Antibody Fv design against YhcF

A phenylalanine, set beside a valine in a loop, is the landmark of this site on YhcF, a GntR-family DNA-binding transcriptional regulator from Bacillaceae. Around it lie a largely polar helix face and a stretch rich in glutamate.

Target sequence: MTPSFNDDQTIYRQIAHGIENQILGHVFNAEDKLPSLREQALELEVNINTITKSYNVLLDEELIEKRRGLGFFVTSTAYQAILSKRRRQFFETVVPRIKKDMSLLQIETEELVKALIHEQEK

Starting Fv: VH: QVQLVQSGAEVKKPGSSVKVSCKASGGTFKYIVIIWVRQAPGQGLEWMGRIIVANGNTNYAQKFQGRVTITADKSTTTAYMELSSLRSEDTAVYYCARGVFLYDYILIRDWGQGTLVTVSS VL: DIQMTQSPSTLSASVGDRVTITCRASQSILDYLAWYQQKPGKAPKLLIYKASNLRSGVPSRFSGSGSGTEFTLTISSLQPDDFATYYCQQFFLLPDTFGQGTKLEIK

Modelled complex:
């Protein structure tokens, strides 16, 4: 199968999601400078247009800002904005999906809880 | 391209410490991750730890926790790995490597030439 | 820690052969697996990342496949330059861990 043009359309979202995770994990903090578009394109071995799309997602959500002549920086509100968004997504989308799957697979709540905390109990 | 040049071979006595340097060239040092991996003679590769140069955040393999310290100096574009309380089983080639973020994971992309550390009495 | 087990430990082959090296993870690592080539006295060199993506500049005779816990590195037509030791490595969970290596020797 030849790769389709649409395979490249999802990569930029994955890159943006990864940068959000780096902010959540304190790899990048408020006021930290991100790599330039060119540096990221070279490092990830992707087209610079893909990086541009990724950074535009982050810019549109005000998670990063461009400072003229200096590059892209993490905003002071980025951490809390991402945390709030990801928690909302978790409880509003992920948990309902888990509940549906648990019903289909006949998984009881207690069984799931045991799986989640098993190693920590010891 | 980015190149990693490590300090020269060292011979150390048990109980002492060693500090291996890793100088990066190519102008991207602050955006990268430096990983340290060692290889005992005739053996495989063993991940020791890493530093995220941008913020100084480190993570060490449990085996080395308490004995290893990884640092980076942005002004000289140099990373360091210090291993203390050396034992004969610490005899190995120590590599620094350049890690890049692949989404939210760190991929080792390029390696330094290695530094042989020999621990003998 | 995630254990990475390679097989075989040593593989003898001739120029022109198709060779396959396998790597198994003790738990799912999705596709966060890399393959490295190391020649005696030299540093490792990245061949394949994310299970199947060939690094720029690596010959197309190298390919990788797999996901979850089972992975393969294939060399479709072995060349003299390919005799080396090969390592798999997971980068899904810290600490990163390597397979024990597969030494590919001239038959």
């Amino acid at each position: 199968m030849t790769p389709s043009f649409n395979d490249d359309q999802t990569i930029y979202r994955q890159i943006a999601h990864g940068i959000e995770n780096q902010i959540l994990g304190h790899v990048f903090n408020a006021e930290d400078k991100l790599p330039s578009l060119r540096e990221q394109a070279l490092e990830l071995e992707v087209n610079i247009n893909t990086i541009t799309k990724s950074y535009n997602v982050l810019l549109d959500e005000e998670l990063i800002e461009k400072r003229r002549g200096l590059g892209f920086f993490v905003t002071s509100t980025a951490y809390q904005a991402i945390l709030s968004k990801r928690r909302r997504q978790f409880f509003e989308t992920v948990v309902p999906r888990i509940k549906k799957d648990m019903s289909l697979l006949q998984i009881e709540t207690e069984e799931l809880v045991k799986a989640l905390i098993h190693e920590q109990e010891k | 391209q980015v190149q990693l040049v490590q300090s020269g071979a060292e011979v150390k006595k048990p109980g002492s410490s060693v500090k291996v340097s890793c100088k990066a060239s190519g102008g991207t040092f602050k955006y990268i991750v430096i990983i340290w991996v060692r290889q005992a003679p005739g053996q495989g590769l063993e991940w020791m730890g890493r530093i995220i140069v941008a913020n100084g955040n480190t993570n060490y393999a449990q085996k080395f926790q308490g004995r290893v310290t990884i640092t980076a100096d942005k002004s000289t574009t140099t990373a360091y790995m210090e291993l203390s309380s050396l034992r004969s089983e610490d005899t190995a080639v120590y590599y620094c490597a350049r890690g890049v973020f692949l989404y939210d994971y760190i991929l080792i992309r390029d390696w330094g030439q290695g530094t042989l550390v020999t621990v003998s009495s | 820690d995630i254990q990475m087990t390679q097989s075989p430990s040593t593989l003898s082959a001739s120029v022109g052969d198709r060779v396959t090296i396998t790597c198994r993870a003790s738990q799912s690592i999705l596709d966060y697996l890399a393959w490295y080539q190391q020649k005696p006295g030299k540093a490792p060199k990245l061949l394949i990342y994310k299970a199947s993506n060939l690094r720029s500049g690596v010959p197309s005779r190298f390919s990788g496949s797999g996901s979850g816990t089972e992975f393969t590195l294939t060399i479709s037509s072995l060349q003299p330059d390919d005799f080396a030791t090969y390592y798999c490595q997971q980068f899904f969970l810290l600490p990163d861990t390597f397979g024990q290596g597969t030494k590919l020797e001239i038959k």

Structures and effects on binding all come from computer prediction, so they are plausible estimates and not measurements. Residues are numbered sequentially along each chain, without an antibody numbering scheme. Binder residues are marked VH or VL, and the rest belong to the target.

At the start, VH Tyr31 lies against Leu34, Pro35 and Glu39, while CDR-H2 meets His26 and Val27. CDR-H3 runs along the helix from Gln14 to Gln22. VH Arg98 forms a salt bridge with Glu43, and VH Arg109 and VL Arg55 both pair with Glu45. Each step applies one or more swaps to the running best, initially this design, and is judged against it.

Step 1 is VH Tyr31Arg, in CDR-H1, replacing the ring that rests on Leu34, Pro35 and Glu39. The variant is expected to bind about as well. It has no reliable pose, so whether arginine reaches Glu39 is unknown, and the tyrosine stays.

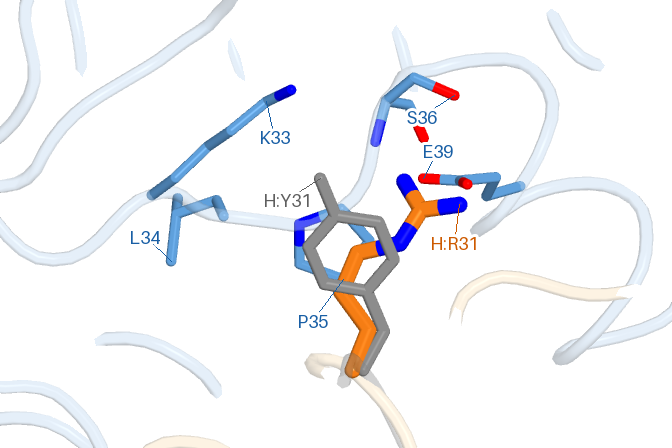
VH Tyr31Arg overlaid on the earlier pose near Leu34, Pro35 and Glu39, with the old side chain gray, the new one orange and target residues blue. Each close-up shows one of several predicted models, with close polar atoms joined by dashes; the description keeps to bonds found in a majority of the models.

Step 2, VH Tyr31Asp + VH Arg98Ser, changes the same ring and the CDR-H3 arginine paired with Glu43. The result is expected to be a weaker binder, and its placement is uncertain. Losing a salt bridge and putting an acid near Glu39 could both hurt, but their effects cannot be separated.

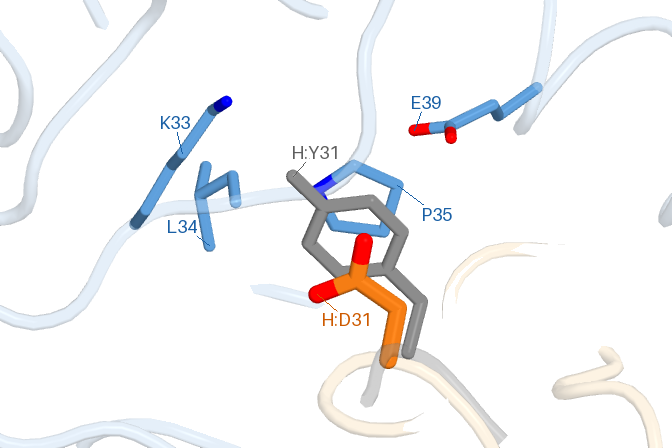
VH Tyr31Asp overlaid on the earlier pose near Leu34, Pro35 and Glu39.

Step 3, VH Asn57Leu, alters a CDR-H2 residue with no steady hold on the target. This is expected to be a stronger binder and becomes the running best. Leucine makes no lasting contact either, but the pose shifts. VH Tyr103 moves its backbone hydrogen bond from Gln22 to Asn21 and leaves Ile15, while VH Asp104 loses its hydrogen bond to Asn21. The benefit is probably indirect.

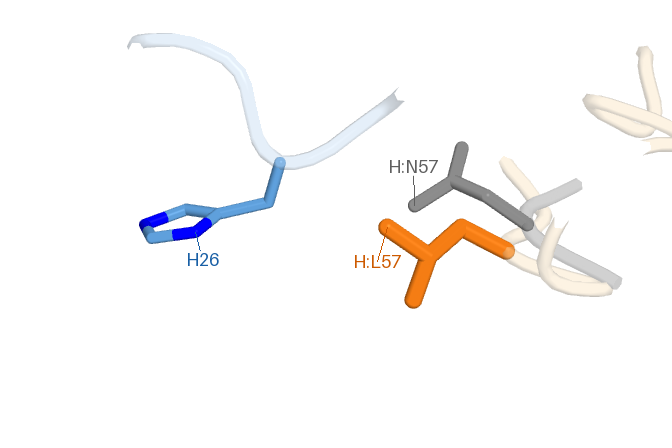
VH Asn57Leu beside target His26.

Step 4 makes VL Phe91Met in CDR-L3, where the ring has no consistent target contact. Predicted binding is essentially unchanged, and the swap is dropped. Methionine also stays off the target, although VH Phe101 picks up Asn21.

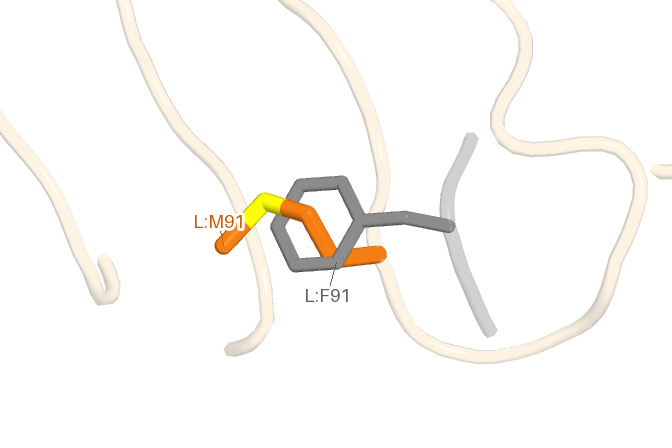
VL Phe91Met, with no target residue near enough to show.

Step 5 combines VH Ile32Leu + VH Phe101Glu. The isoleucine only grazes Glu43, whereas the CDR-H3 phenylalanine presses on Gln22 and Val27. A much weaker binder is expected, with no dependable pose. A carboxylate seems a poor substitute for a ring against valine, though the leucine may contribute.

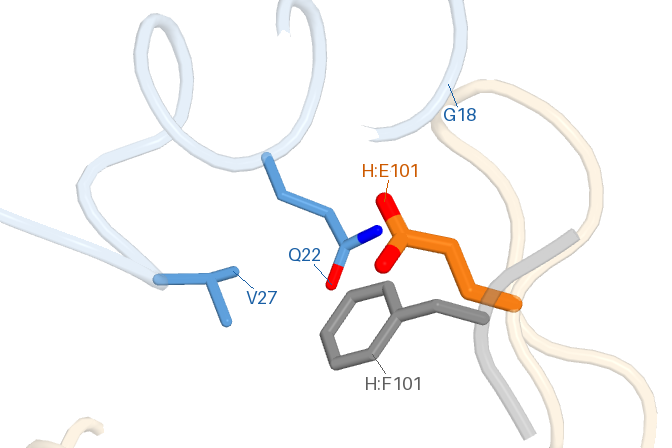
VH Phe101Glu overlaid on the earlier pose near Gly18, Gln22 and Val27.

Step 6 is VH Arg109Gly. This CDR-H3 arginine forms a salt bridge with Glu45 and a hydrogen bond to the Glu43 backbone. The variant is expected to be a far weaker binder, and it cannot be placed with confidence. Glycine can supply neither interaction and may also loosen the loop.

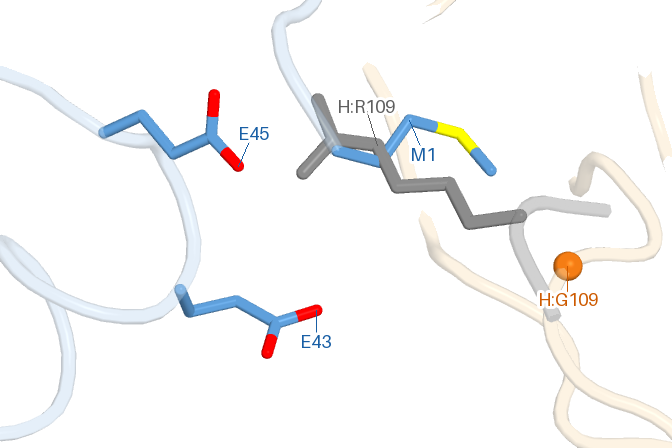
VH Arg109Gly near target Glu43 and Glu45.

In step 7, VH Ile32Tyr + VL Lys50Asn, one old residue brushes Glu43 and the other, in CDR-L2, has no stable contact. The pair is expected to give a much weaker binder, with an unresolved pose. So little contact does not explain the drop. Crowding by tyrosine or the loss of positive charge near an acidic site might.

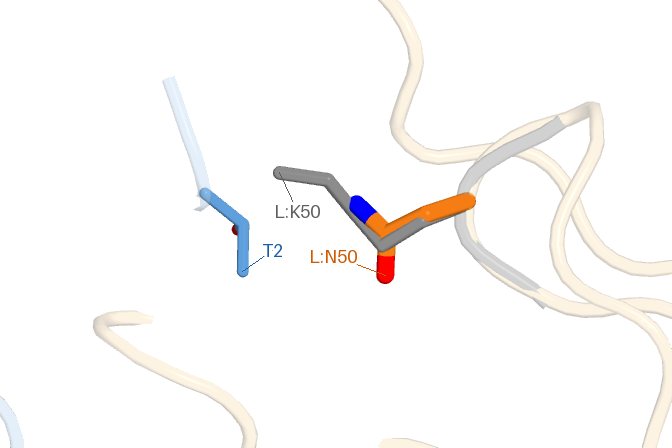
VL Lys50Asn overlaid on the earlier pose near target Thr2.

Step 8, VH Phe101Ser + VH Asp104Ser, replaces the ring on Gln22 and Val27 and an aspartate that just reaches Asn21. Again the variant is expected to be a much weaker binder, and no trustworthy pose emerges. Serine would cover little of the ring's surface, but the two swaps are confounded.

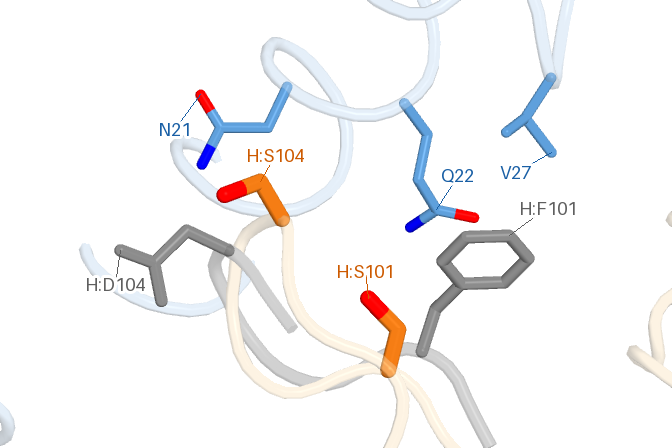
VH Phe101Ser + VH Asp104Ser overlaid on the earlier pose near Asn21, Gln22 and Val27.

Step 9 tests VH Phe101Gly alone, changing the residue that lies on Gln22 and Val27. This too is expected to be a far weaker binder, without a clear pose. One swap at this position is thus enough, probably through lost packing and perhaps a more flexible CDR-H3.

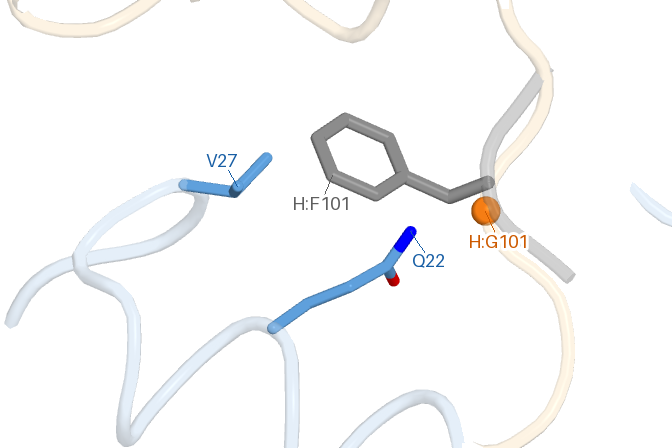
VH Phe101Gly near target Gln22 and Val27.

Step 10 brings VH Ile52Tyr to CDR-H2, where isoleucine sits against Val27. It is expected to yield a stronger binder and is carried forward. Tyrosine keeps the Val27 contact, while VH Phe101 leaves that valine for Gly18 and Asn21. The larger ring may cover Val27 well enough to let the phenylalanine settle on the helix, where glycine leaves room.

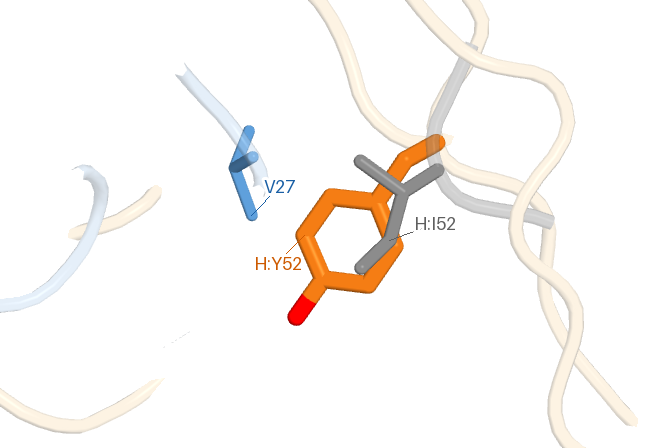
VH Ile52Tyr beside target Val27.

Step 11 is VH Asn55Arg + VL Arg55His. The CDR-H2 asparagine hydrogen-bonds to the His26 backbone, and the CDR-L2 arginine by now has no steady partner. The new design is expected to be a stronger binder, so both swaps enter the running best. VH Arg55 lies along Val27, Phe28 and Asn29 and forms a salt bridge with Asp32, while VH Tyr31 gains a hydrogen bond to the Leu34 backbone. VL His55 makes no firm contact. The arginine's reach and charge are a plausible cause, though neither swap is tested alone.

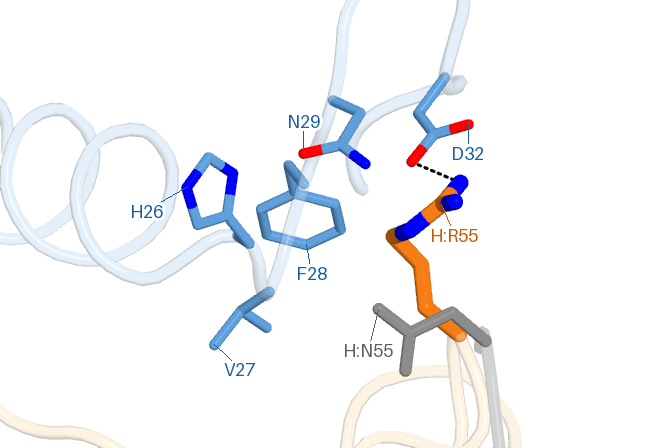
VH Asn55Arg near target His26, Val27, Phe28, Asn29 and Asp32.

Step 12, VH Tyr105Ile, changes a CDR-H3 ring that only skims Ser4. The expectation is a much weaker binder. Isoleucine has no steady contact, VH Phe101 slips from Gly18 and Asn21 back to Val27, and VH Tyr103 loses its backbone hydrogen bond to Asn21. The tyrosine seems to support the loop's seating on the helix.

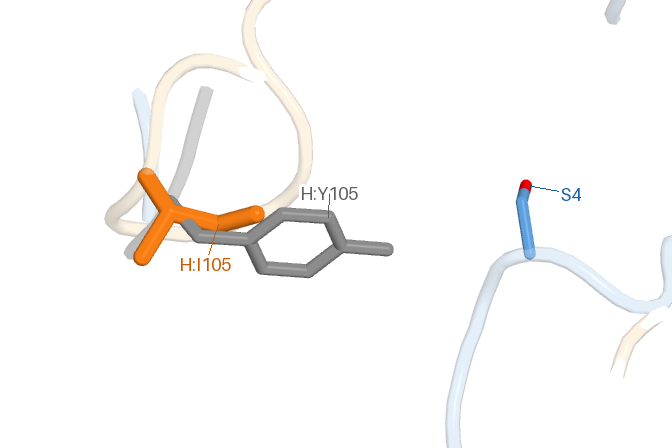
VH Tyr105Ile near target Ser4.

Step 13 tries VH Thr28Ile in CDR-H1, where threonine rests on Glu39. It is expected to be neither a stronger nor a weaker binder, and threonine is retained. Isoleucine touches the same glutamate, so extra hydrophobic bulk apparently adds little.

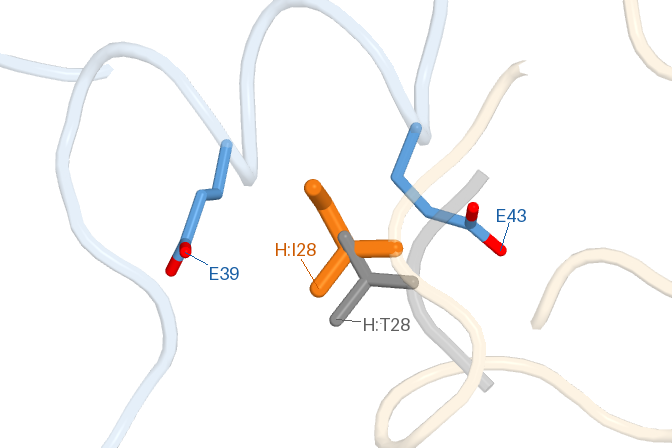
VH Thr28Ile near target Glu39 and Glu43.

Step 14 joins VH Phe101Arg + VH Tyr103Asn. The phenylalanine covers Gly18, Asn21 and Gln22, and the tyrosine lies on Gln14 and His17 with its backbone bonded to Asn21. This variant is expected to be a far weaker binder, and its pose is doubtful. Removing both rings probably strips much of the packing from the helix, though each swap's share is unknown.

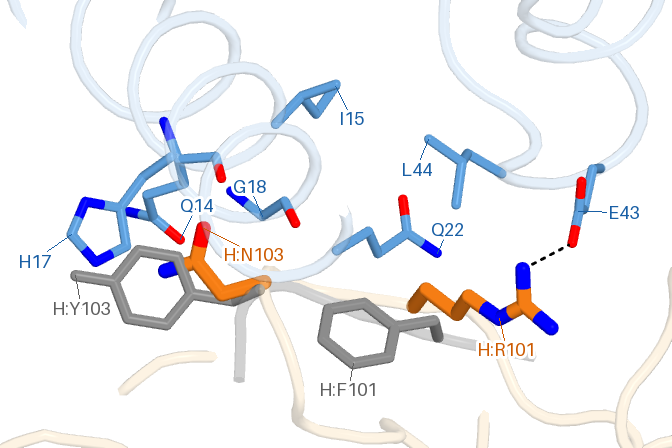
VH Phe101Arg + VH Tyr103Asn near target Gln14, His17, Gly18 and Gln22.

Step 15 is VH Lys30Gln + VH Ala54Gly. The CDR-H1 lysine has no regular contact, and the CDR-H2 alanine lightly touches Phe28. Together the swaps are expected to make a stronger binder, which becomes the running best. Neither new residue holds the target, and VH Arg55 loses its Val27 contact, so the contacts do not account for the gain.

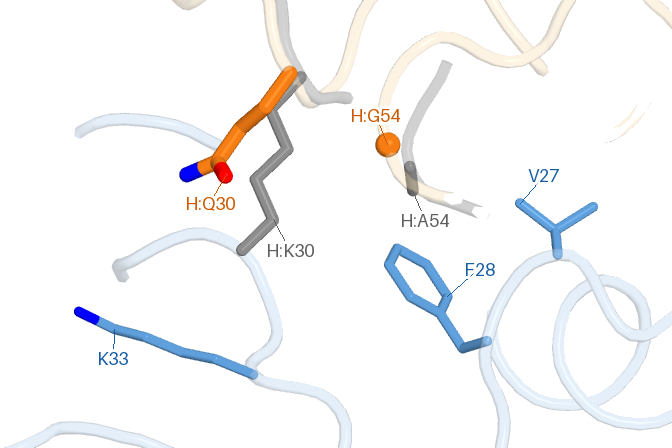
VH Lys30Gln + VH Ala54Gly near target Val27, Phe28 and Lys33.

Step 16, VH Phe101Tyr, adds a hydroxyl to the ring on Gly18, Asn21 and Gln22. Expected binding stays about level, and phenylalanine is kept. Tyrosine packs on the same residues, suggesting that the ring is what counts. Elsewhere, VL Gln27 loses touch with Gln120.

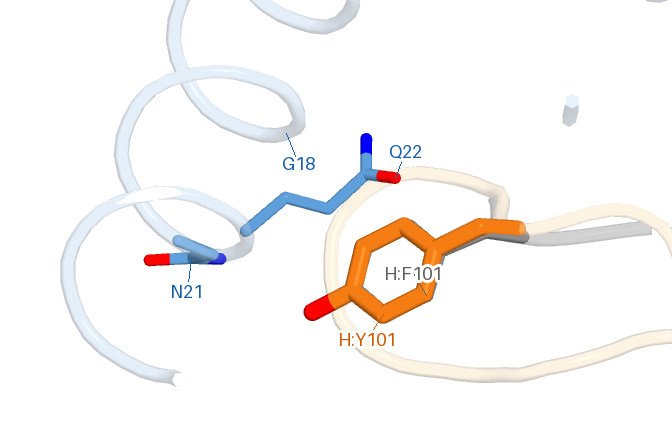
VH Phe101Tyr near target Gly18, Asn21 and Gln22.

The best design overall comes from step 15 and carries VH Lys30Gln + VH Ile52Tyr + VH Ala54Gly + VH Asn55Arg + VH Asn57Leu + VL Arg55His. It is expected to be a much stronger binder than the start, although confidence in its modelled interface is only moderate.

Final Fv: VH: QVQLVQSGAEVKKPGSSVKVSCKASGGTFQYIVIIWVRQAPGQGLEWMGRIYVGRGLTNYAQKFQGRVTITADKSTTTAYMELSSLRSEDTAVYYCARGVFLYDYILIRDWGQGTLVTVSS VL: DIQMTQSPSTLSASVGDRVTITCRASQSILDYLAWYQQKPGKAPKLLIYKASNLHSGVPSRFSGSGSGTEFTLTISSLQPDDFATYYCQQFFLLPDTFGQGTKLEIK

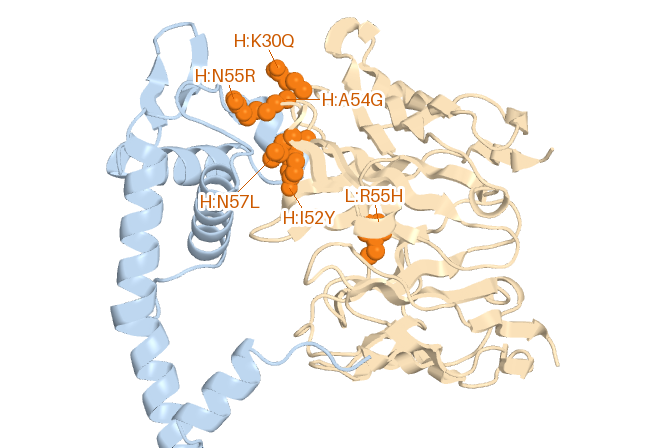
The final complex, with the target pale blue, the binder pale orange and side chains that differ from the start as orange spheres.

The predictions favor an interface carried mainly by VH, with aromatic rings on the helix and loop and arginines facing the acids. VH position 101 suits phenylalanine or tyrosine over Gly18, Asn21 and Gln22, with VH Tyr103 alongside on Gln14 and His17. Val27 is better served by tyrosine than isoleucine at VH position 52. VH Tyr31 covers Phe28, Leu34 and Pro35, though arginine there fares similarly with an uncertain pose. VH Arg55, Arg98 and Arg109 pair with Asp32, Glu43 and Glu45 respectively, and only VH Arg109 is tested in isolation. VH position 28 accepts threonine or isoleucine against Glu39.

The predictions also favor keeping VH Leu57 and VH Tyr105, despite their scant contact, and the VH Gln30 and VH Gly54 pair. They argue against non-aromatic residues at VH position 101 and against stripping positive charge from CDR-H3. Swaps at VH Ile32 deserve caution, since both appear only in combinations expected to be much weaker binders.